Researcher: The target is a ketosteroid isomerase homolog from Rhodobacterales.

Target sequence: MTDLDQIKYLDSGMAEAINAKDGGAVRNFYTDDGAIMPPGAPMMEGLDAIQDYWQAAMDAGLSGVSIVGDSIDIDGDTALTVGTLSGEMGGQPLSGKYIVSSRRTKDGWRIHRDIWNFDA

Starting minibinder: SLVEAVRRLISRIRELIKEFEKFSDSERARRLMEILRRMIEILESEPSESIIEALESIFAILERMLKRIENQ

This is the structural model for those sequences.
């Protein structure tokens, strides 16, 4: 698999894990020092916090998630992705945009920083 | 202060965009500058200390990528 293929898989694999309601699977897409910046919330650092956030979102009704990278730029062991996300929260449509930085680790590419906002 | 930190980061982002406007014929340069503009939108909407820290990390990556385009 190319670096580009692995980075694209971070999006599709995350969406699959979220749709399977498996927070333990979701956390494995992040680096050990990863952090998420959900809209309206403080930064959440580390794999346990990331798992707890995503599991809570799934438990609250997050489903039908699609995550698609629109632009991927790779520089050595670092990459930036800008893309779109969509889904449903308790049956209500949800859409937004994200910026993700990723890093090549010994075990493959992982998400390092994950920032998103929702469309008005 | 948070306001000062936001202003400083927006200023640095705008300077980098201005520096690389001359490479607007490059598709890669246009994509990277668009990410910089989106970072300004985030900072202007709901800034926090955590968002500034994350965006400074992303800014450093973008600066390196754009400088590589300049050296080609």
């Amino acid at each position: 698999m190319t670096d580009l293929d692995q980075i694209k898989y971070l999006d599709s694999g995350m969406a699959e894990a979220i749709n399977a309601k498996d927070g333990g699977a979701v956390r494995n897409f992040y680096t050990d020092d990863g952090a998420i910046m959900p809209p309206g919330a403080p930064m959440m650092e580390g794999l346990d916090a990331i798992q707890d956030y995503w599991q809570a979102a799934m438990d609250a009704g997050l489903s039908g998630v699609s995550i698609v990278g629109d632009s991927i730029d790779i520089d050595g062991d670092t990459a930036l992705t800008v893309g779109t996300l969509s889904g449903e929260m308790g049956g209500q449509p949800l859409s937004g945009k994200y910026i993700v930085s990723s890093r090549r680790t010994k075990d493959g590419w992982r998400i390092h920083r994950d920032i998103w906002n929702f469309d008005a | 202060s948070l306001v000062e930190a936001v202003r400083r980061l927006i200023s640095r982002i705008r300077e980098l965009i201005k520096e690389f406007e001359k490479f607007s014929d490059s598709e890669r340069a246009r994509r990277l500058m668009e990410i910089l503009r989106r970072m300004i939108e985030i900072l202007e909407s709901e800034p926090s200390e955590s968002i500034i820290e994350a965006l400074e990390s992303i800014f450093a990556i973008l600066e390196r990528m754009l400088k590589r385009i300049e050296n080609q």

Modeller: All structures and binding outcomes here are computed predictions, not measurements.

Researcher: What do R38K and I58R do in the first step?

Modeller: The variant scores far below the starting design, which remains the reference. Binder Arg38 originally rests against target Lys97, and Ile58 against target Leu80 and Ile99. After the swaps, no reliable binding arrangement emerges. Putting a charge on that hydrophobic patch is a plausible cause.

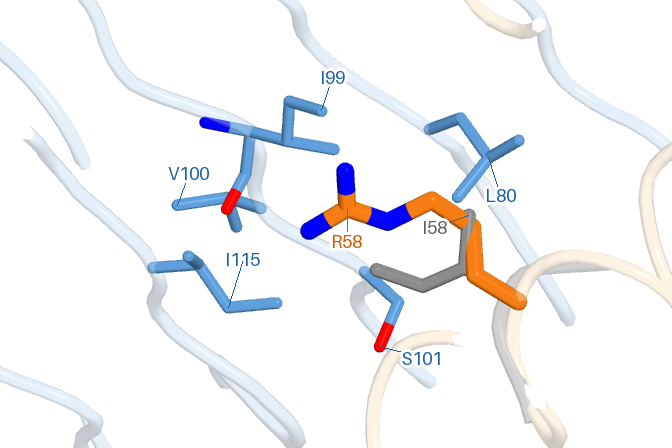
I58R overlaid on the earlier complex near target Leu80 and Ile99, with the old side chain gray, the new one orange and target residues blue. In every panel, a dashed line is a polar contact in that particular model; some don't hold up in repeat predictions, and the text doesn't count them.

Researcher: And S45Q with S50G?

Modeller: That is a large predicted gain, and the design becomes the reference. Binder Gln45 grazes target Asn117, where serine makes no steady contact, while Gly50 eases off target Met43. Binder Ile42 now reaches target Ile99, and Glu46 hydrogen-bonds to the target's Gly40 backbone. Removing a side chain may let the binder settle better, though either swap could be responsible.

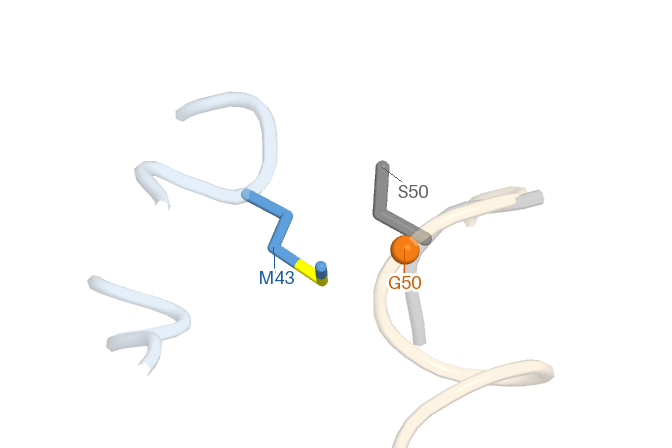
S50G beside target Met43.

Researcher: What about M65Y and R68E?

Modeller: Together they score far below the reference. On binder helix 3, Tyr65 keeps methionine's contact with target Asp75 but loses Asp73 and Leu80. Glu68 replaces a salt bridge to target Asp75 with a like charge, so repulsion probably contributes.

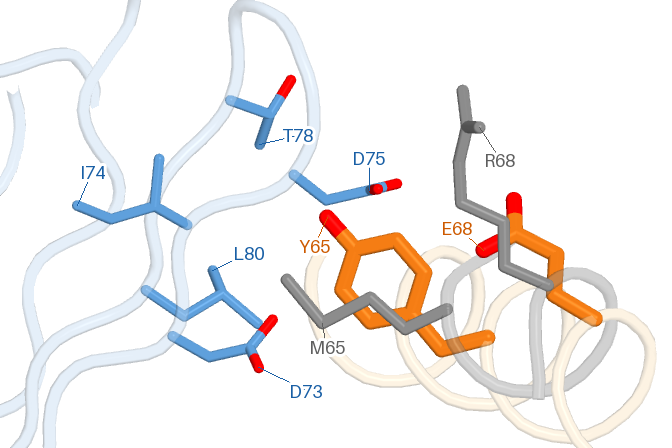
M65Y and R68E near target Asp73, Asp75 and Leu80.

Researcher: How do E46L and I61T fare?

Modeller: They bring a large predicted loss, and the binder cannot be placed with confidence. In the reference, its loop residue Glu46 bonds to the target's Gly40 backbone and its Ile61 touches target Leu80. A leucine side chain cannot make that bond, and threonine offers less hydrophobic surface, so either could matter.

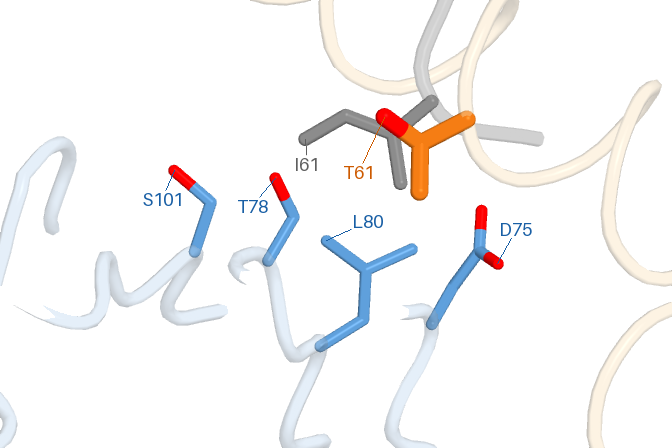
I61T near target Thr78 and Leu80.

Researcher: And R31P with L62K?

Modeller: This is expected to be a much weaker binder, with no dependable docking geometry. Binder Arg31 normally pairs with target Asp73, and Leu62 lies on target Leu80. Proline may disrupt helix 2, while lysine brings charge to a nonpolar contact.

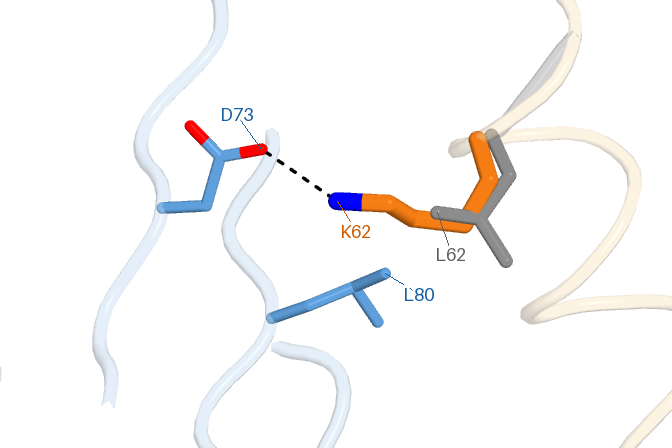
L62K near target Asp73 and Leu80.

Researcher: What happens with R31K and I61L?

Modeller: The pair scores far below the reference. Binder Lys31 loses the salt bridge to target Asp73 and only brushes Ser71 and Ile72. Leu61 still meets target Leu80, but the binder shifts and loses its bond to target Gly40. Reach and shape seem to matter even when the chemistry is conserved.

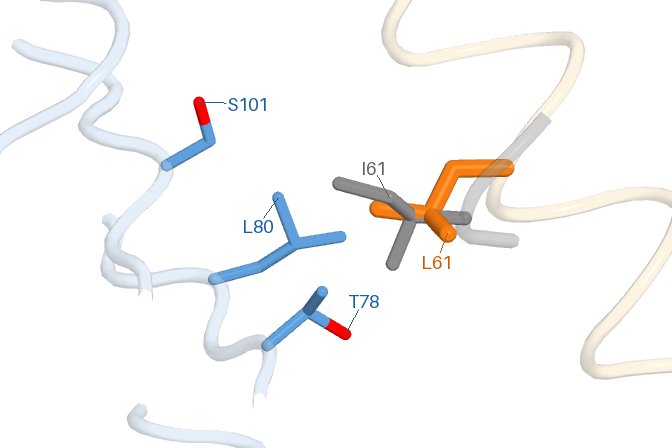
I61L near target Thr78, Leu80 and Ser101.

Researcher: How about I42E and G50M?

Modeller: The predicted loss is large, and the binder's placement becomes uncertain. Glutamate replaces binder Ile42, which lies on the target's hydrophobic Ile99 and Ile115. Methionine adds bulk where glycine skims target Met37 and Met43. Buried charge and crowding are both possible causes.

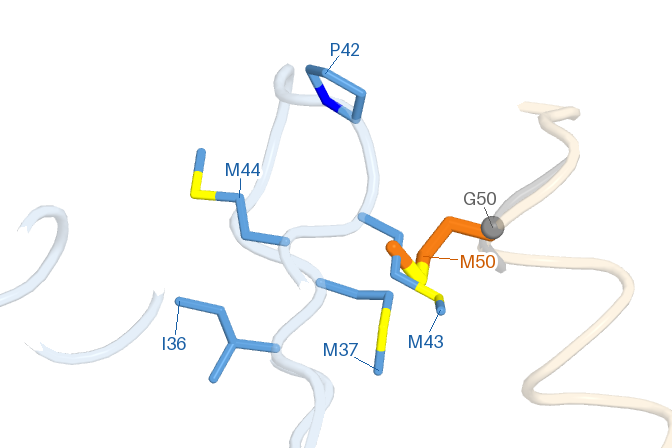
G50M overlaid on the earlier complex near target Met37 and Met43.

Researcher: What do E34K and E41D give?

Modeller: They score above the reference and are carried forward. Neither helix 2 position touches the target steadily before or after, so the contacts do not explain the gain.

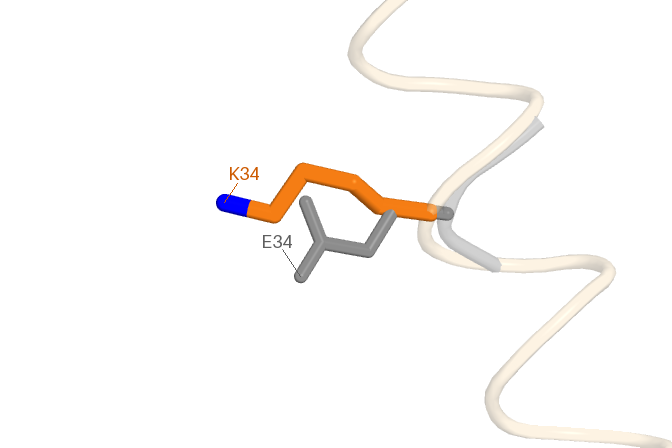
E34K, with no target residue near enough to draw.

Researcher: And R28T with I58V?

Modeller: That is expected to be a weaker binder. Its Thr28 gives up arginine's salt bridge to target Asp73 and hydrogen bond to the Ile74 backbone. Val58 touches target Leu80 and Ile99, which makes the lost polar links a likely cause, though valine may contribute.

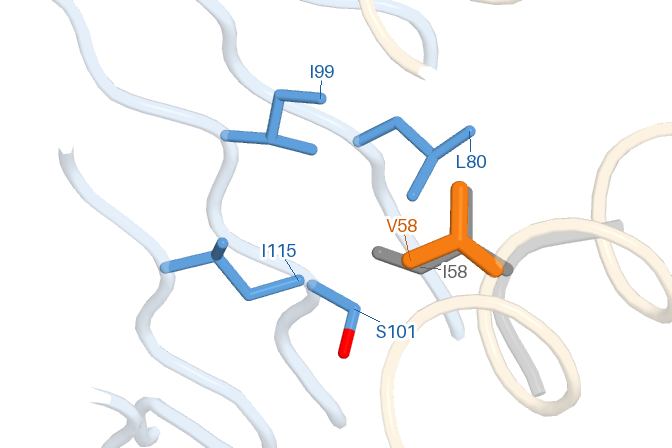
I58V near target Leu80 and Ile99.

Researcher: What comes of S57E and M65S?

Modeller: A predicted gain makes this the new reference. Binder Glu57 forms a salt bridge with target Arg113, where serine only grazes His112. Ser65 gives up most of methionine's packing, but binder Arg28 gains a salt bridge to target Asp75, and Arg31 and Arg38 add bonds to the target backbone. These polar links may outweigh the lost packing.

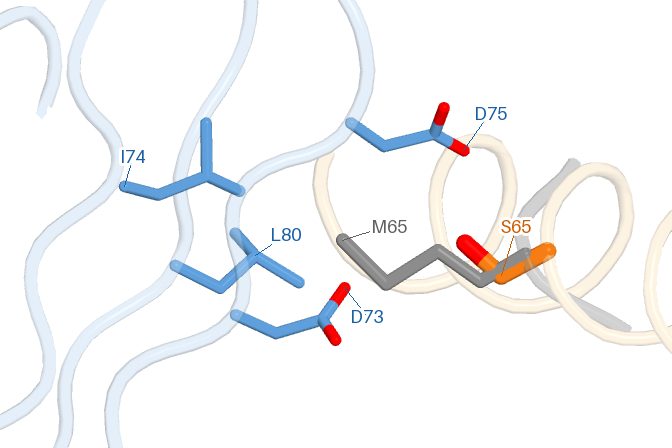
M65S near target Asp73, Asp75 and Leu80.

Researcher: How do R38W and R68V compare?

Modeller: They score below the reference. Binder Trp38 keeps the backbone bonds to target Gly83 and Tyr98 and spreads onto Asp70 and Ile99. Val68, however, loses the salt bridge to target Asp75. Either that loss or the fit of the bulky ring could be the cost.

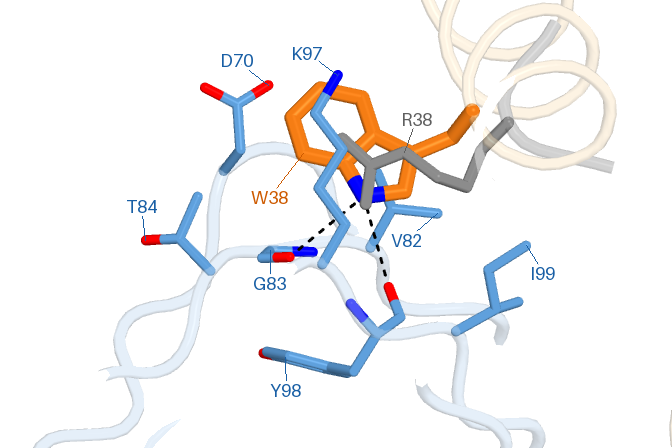
R38W near target Asp70, Val82, Lys97 and Ile99.

Researcher: What about I35Q with A54M?

Modeller: Much weaker binding is predicted. Binder Gln35 keeps target Val82 but loses Leu80, while Met54 extends beyond target Arg113 to Met37, Ile99 and Ile115. Binder Ile51 also comes off target Ile115. Glutamine may be too polar for its site, and methionine may displace its neighbours.

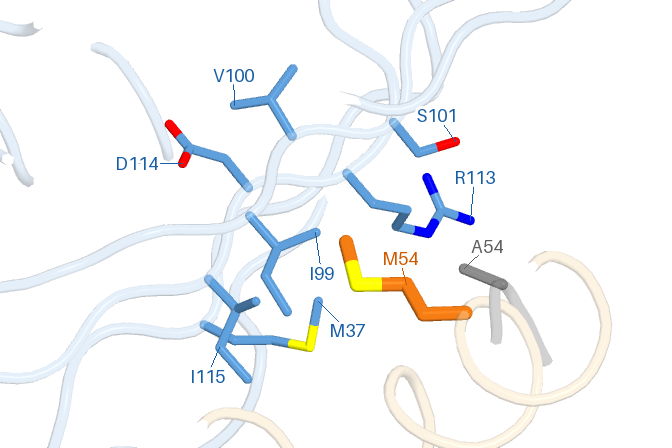
A54M near target Met37, Arg113 and Ile115, with the old binder overlaid on the new complex.

Researcher: And I58V paired with S65K?

Modeller: This step scores far below the reference. Binder Lys65 gains salt bridges to target Asp73 and Asp75, yet Val58 reaches only target Leu80, whereas the current isoleucine also meets Ile99 and Ser101. The bond to target Gly40 disappears too. The added charge pairs apparently cannot make up for a poorer fit.

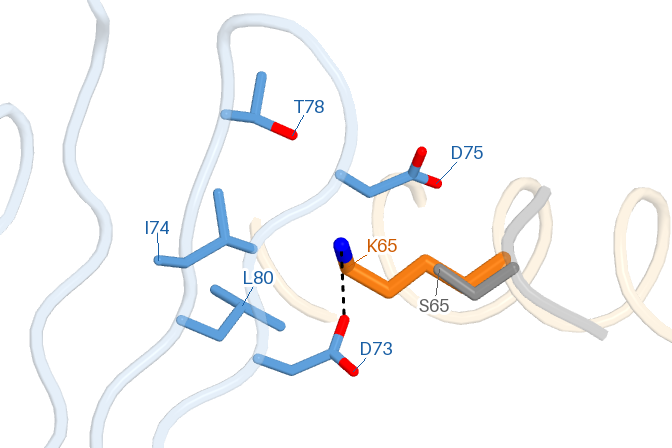
S65K near target Asp73, Asp75 and Leu80.

Researcher: What do I35N and I51W do?

Modeller: They cause a large predicted loss. Binder Asn35 still touches target Leu80 and Val82, but sets a polar amide against them. Trp51 keeps target Met37 and trades Ile115 for Pro38 and Pro39, while binder Arg38 loses target Gly83 and Lys97. Both swaps could be disturbing the hydrophobic fit.

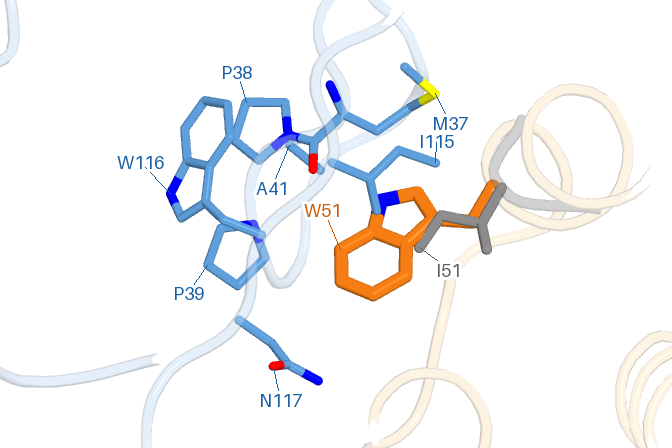
I51W near target Met37, Pro38, Pro39 and Ile115.

Researcher: How about I42V and I58M?

Modeller: They score about level with the reference, which stays. Binder Val42 retains target Ile99 and Ile115, and Met58 retains target Leu80, Ile99 and Ser101. These nonpolar replacements seem tolerated because they cover the same surface.

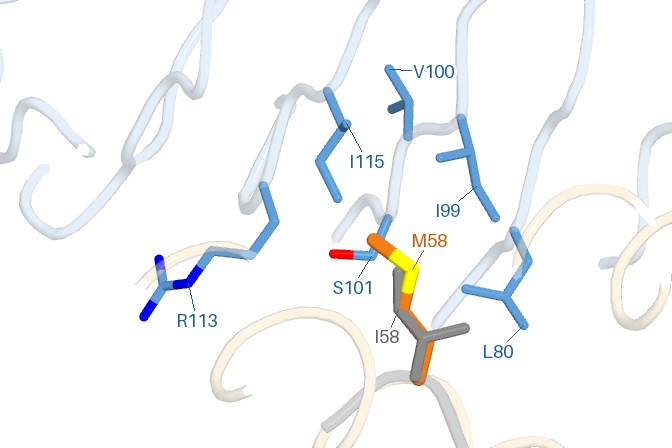
I58M near target Leu80, Ile99 and Ser101.

Researcher: And R38W together with R68K?

Modeller: That is expected to be a much weaker binder. Its Lys68 keeps the salt bridge to target Asp75, without arginine's packing. Trp38 again spreads widely, but binder Ile35 loses target Leu80. In both Trp38 variants, binder Ile42 loses target Ile115 and Gln45 loses its bond to target Phe118, suggesting that the ring gains contacts at its neighbours' expense.

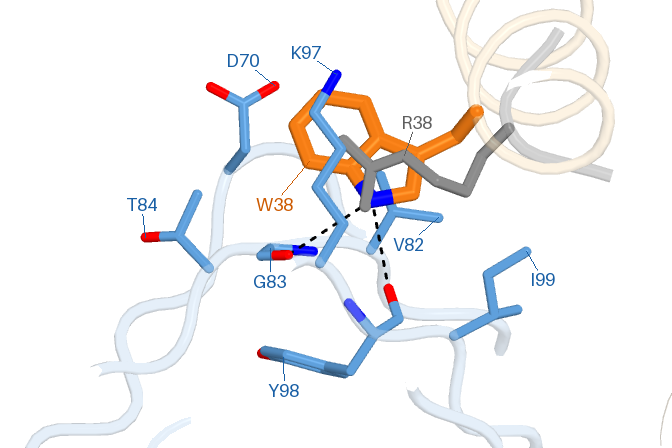
R38W near target Val82, Gly83, Lys97 and Tyr98.

Researcher: What happens with G50S and E57Q?

Modeller: The design scores below the reference. Binder Ser50 leans on target Met43 again, and Gln57 turns the salt bridge with target Arg113 into a hydrogen bond. This fits a preference for glycine at 50 and an acid at 57, without separating the two.

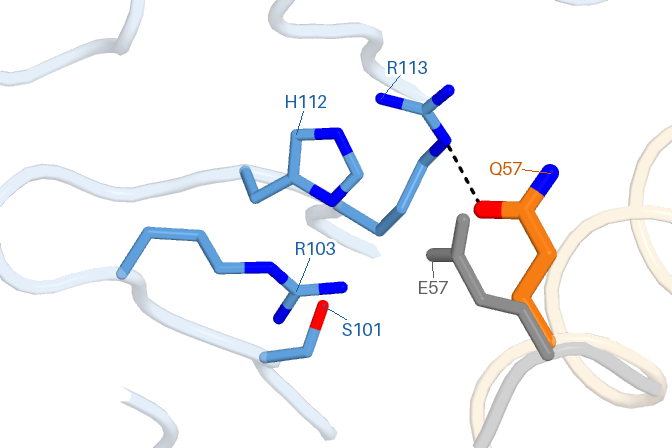
E57Q near target His112 and Arg113.

Researcher: And Q45N with I58M?

Modeller: Predicted binding is essentially unchanged, so the reference stays. Binder Asn45 only brushes target Asn117 and loses the bond to the Phe118 backbone. Met58 keeps isoleucine's partners, and binder Ser65 gains a hydrogen bond to target Asp75. The lost bond appears to be dispensable or compensated.

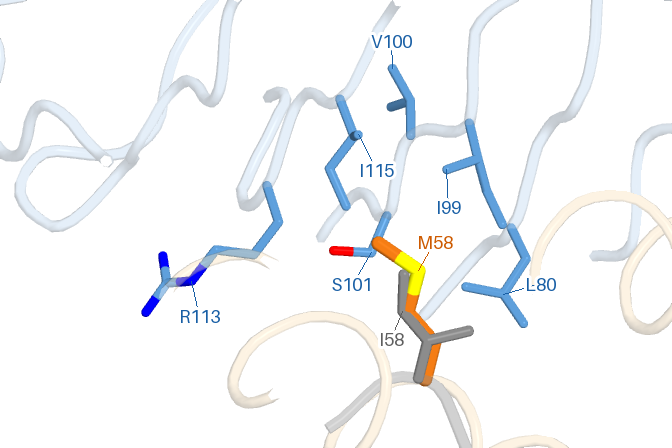
I58M near target Leu80, Ile99 and Ser101.

Researcher: Which design comes out best overall?

Modeller: The one carrying S45Q, S50G, E34K, E41D, S57E and M65S. It scores far above the start, and its interface is confidently predicted.

Its sequence is: SLVEAVRRLISRIRELIKEFEKFSDSERARRLMKILRRMIDILEQEPSEGIIEALEEIFAILERSLKRIENQ

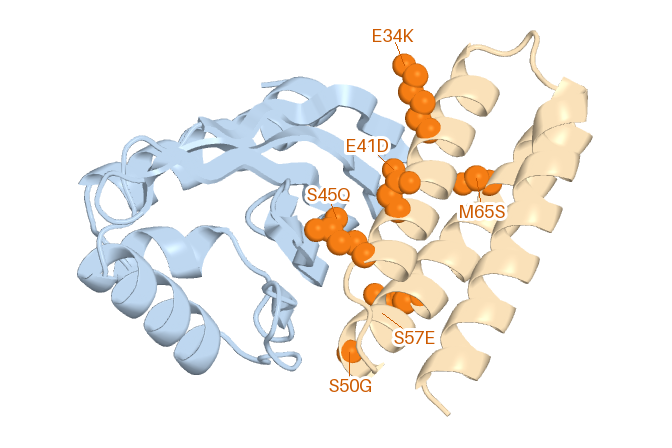
The final complex, with the target pale blue, the binder pale orange and side chains that differ from the start as orange spheres.

Researcher: So what does this target want from a binder?

Modeller: The swaps come in pairs, so each position's role is an inference. The predictions favor medium-sized nonpolar side chains at binder positions 35, 42, 51, 55, 58, 61 and 62, covering the target's strand residues Met37, Leu80, Val82, Ile99 and Ile115. Isoleucine or methionine suits binder position 58, whereas both designs with valine there score lower.

Around that patch, they favor matched charges: binder Arg28, Arg31 and Arg68 facing target Asp73 and Asp75, and binder Glu57 facing target Arg113. Binder Arg38 and Glu46 add hydrogen bonds to the target backbone, and binder positions 50 and 54 seem best kept small.

They disfavor charged or polar groups on the hydrophobic patch, an acid facing target Asp75, shorter replacements for the interface arginines, and tryptophan at binder position 38 or 51, where new contacts come with the loss of existing ones.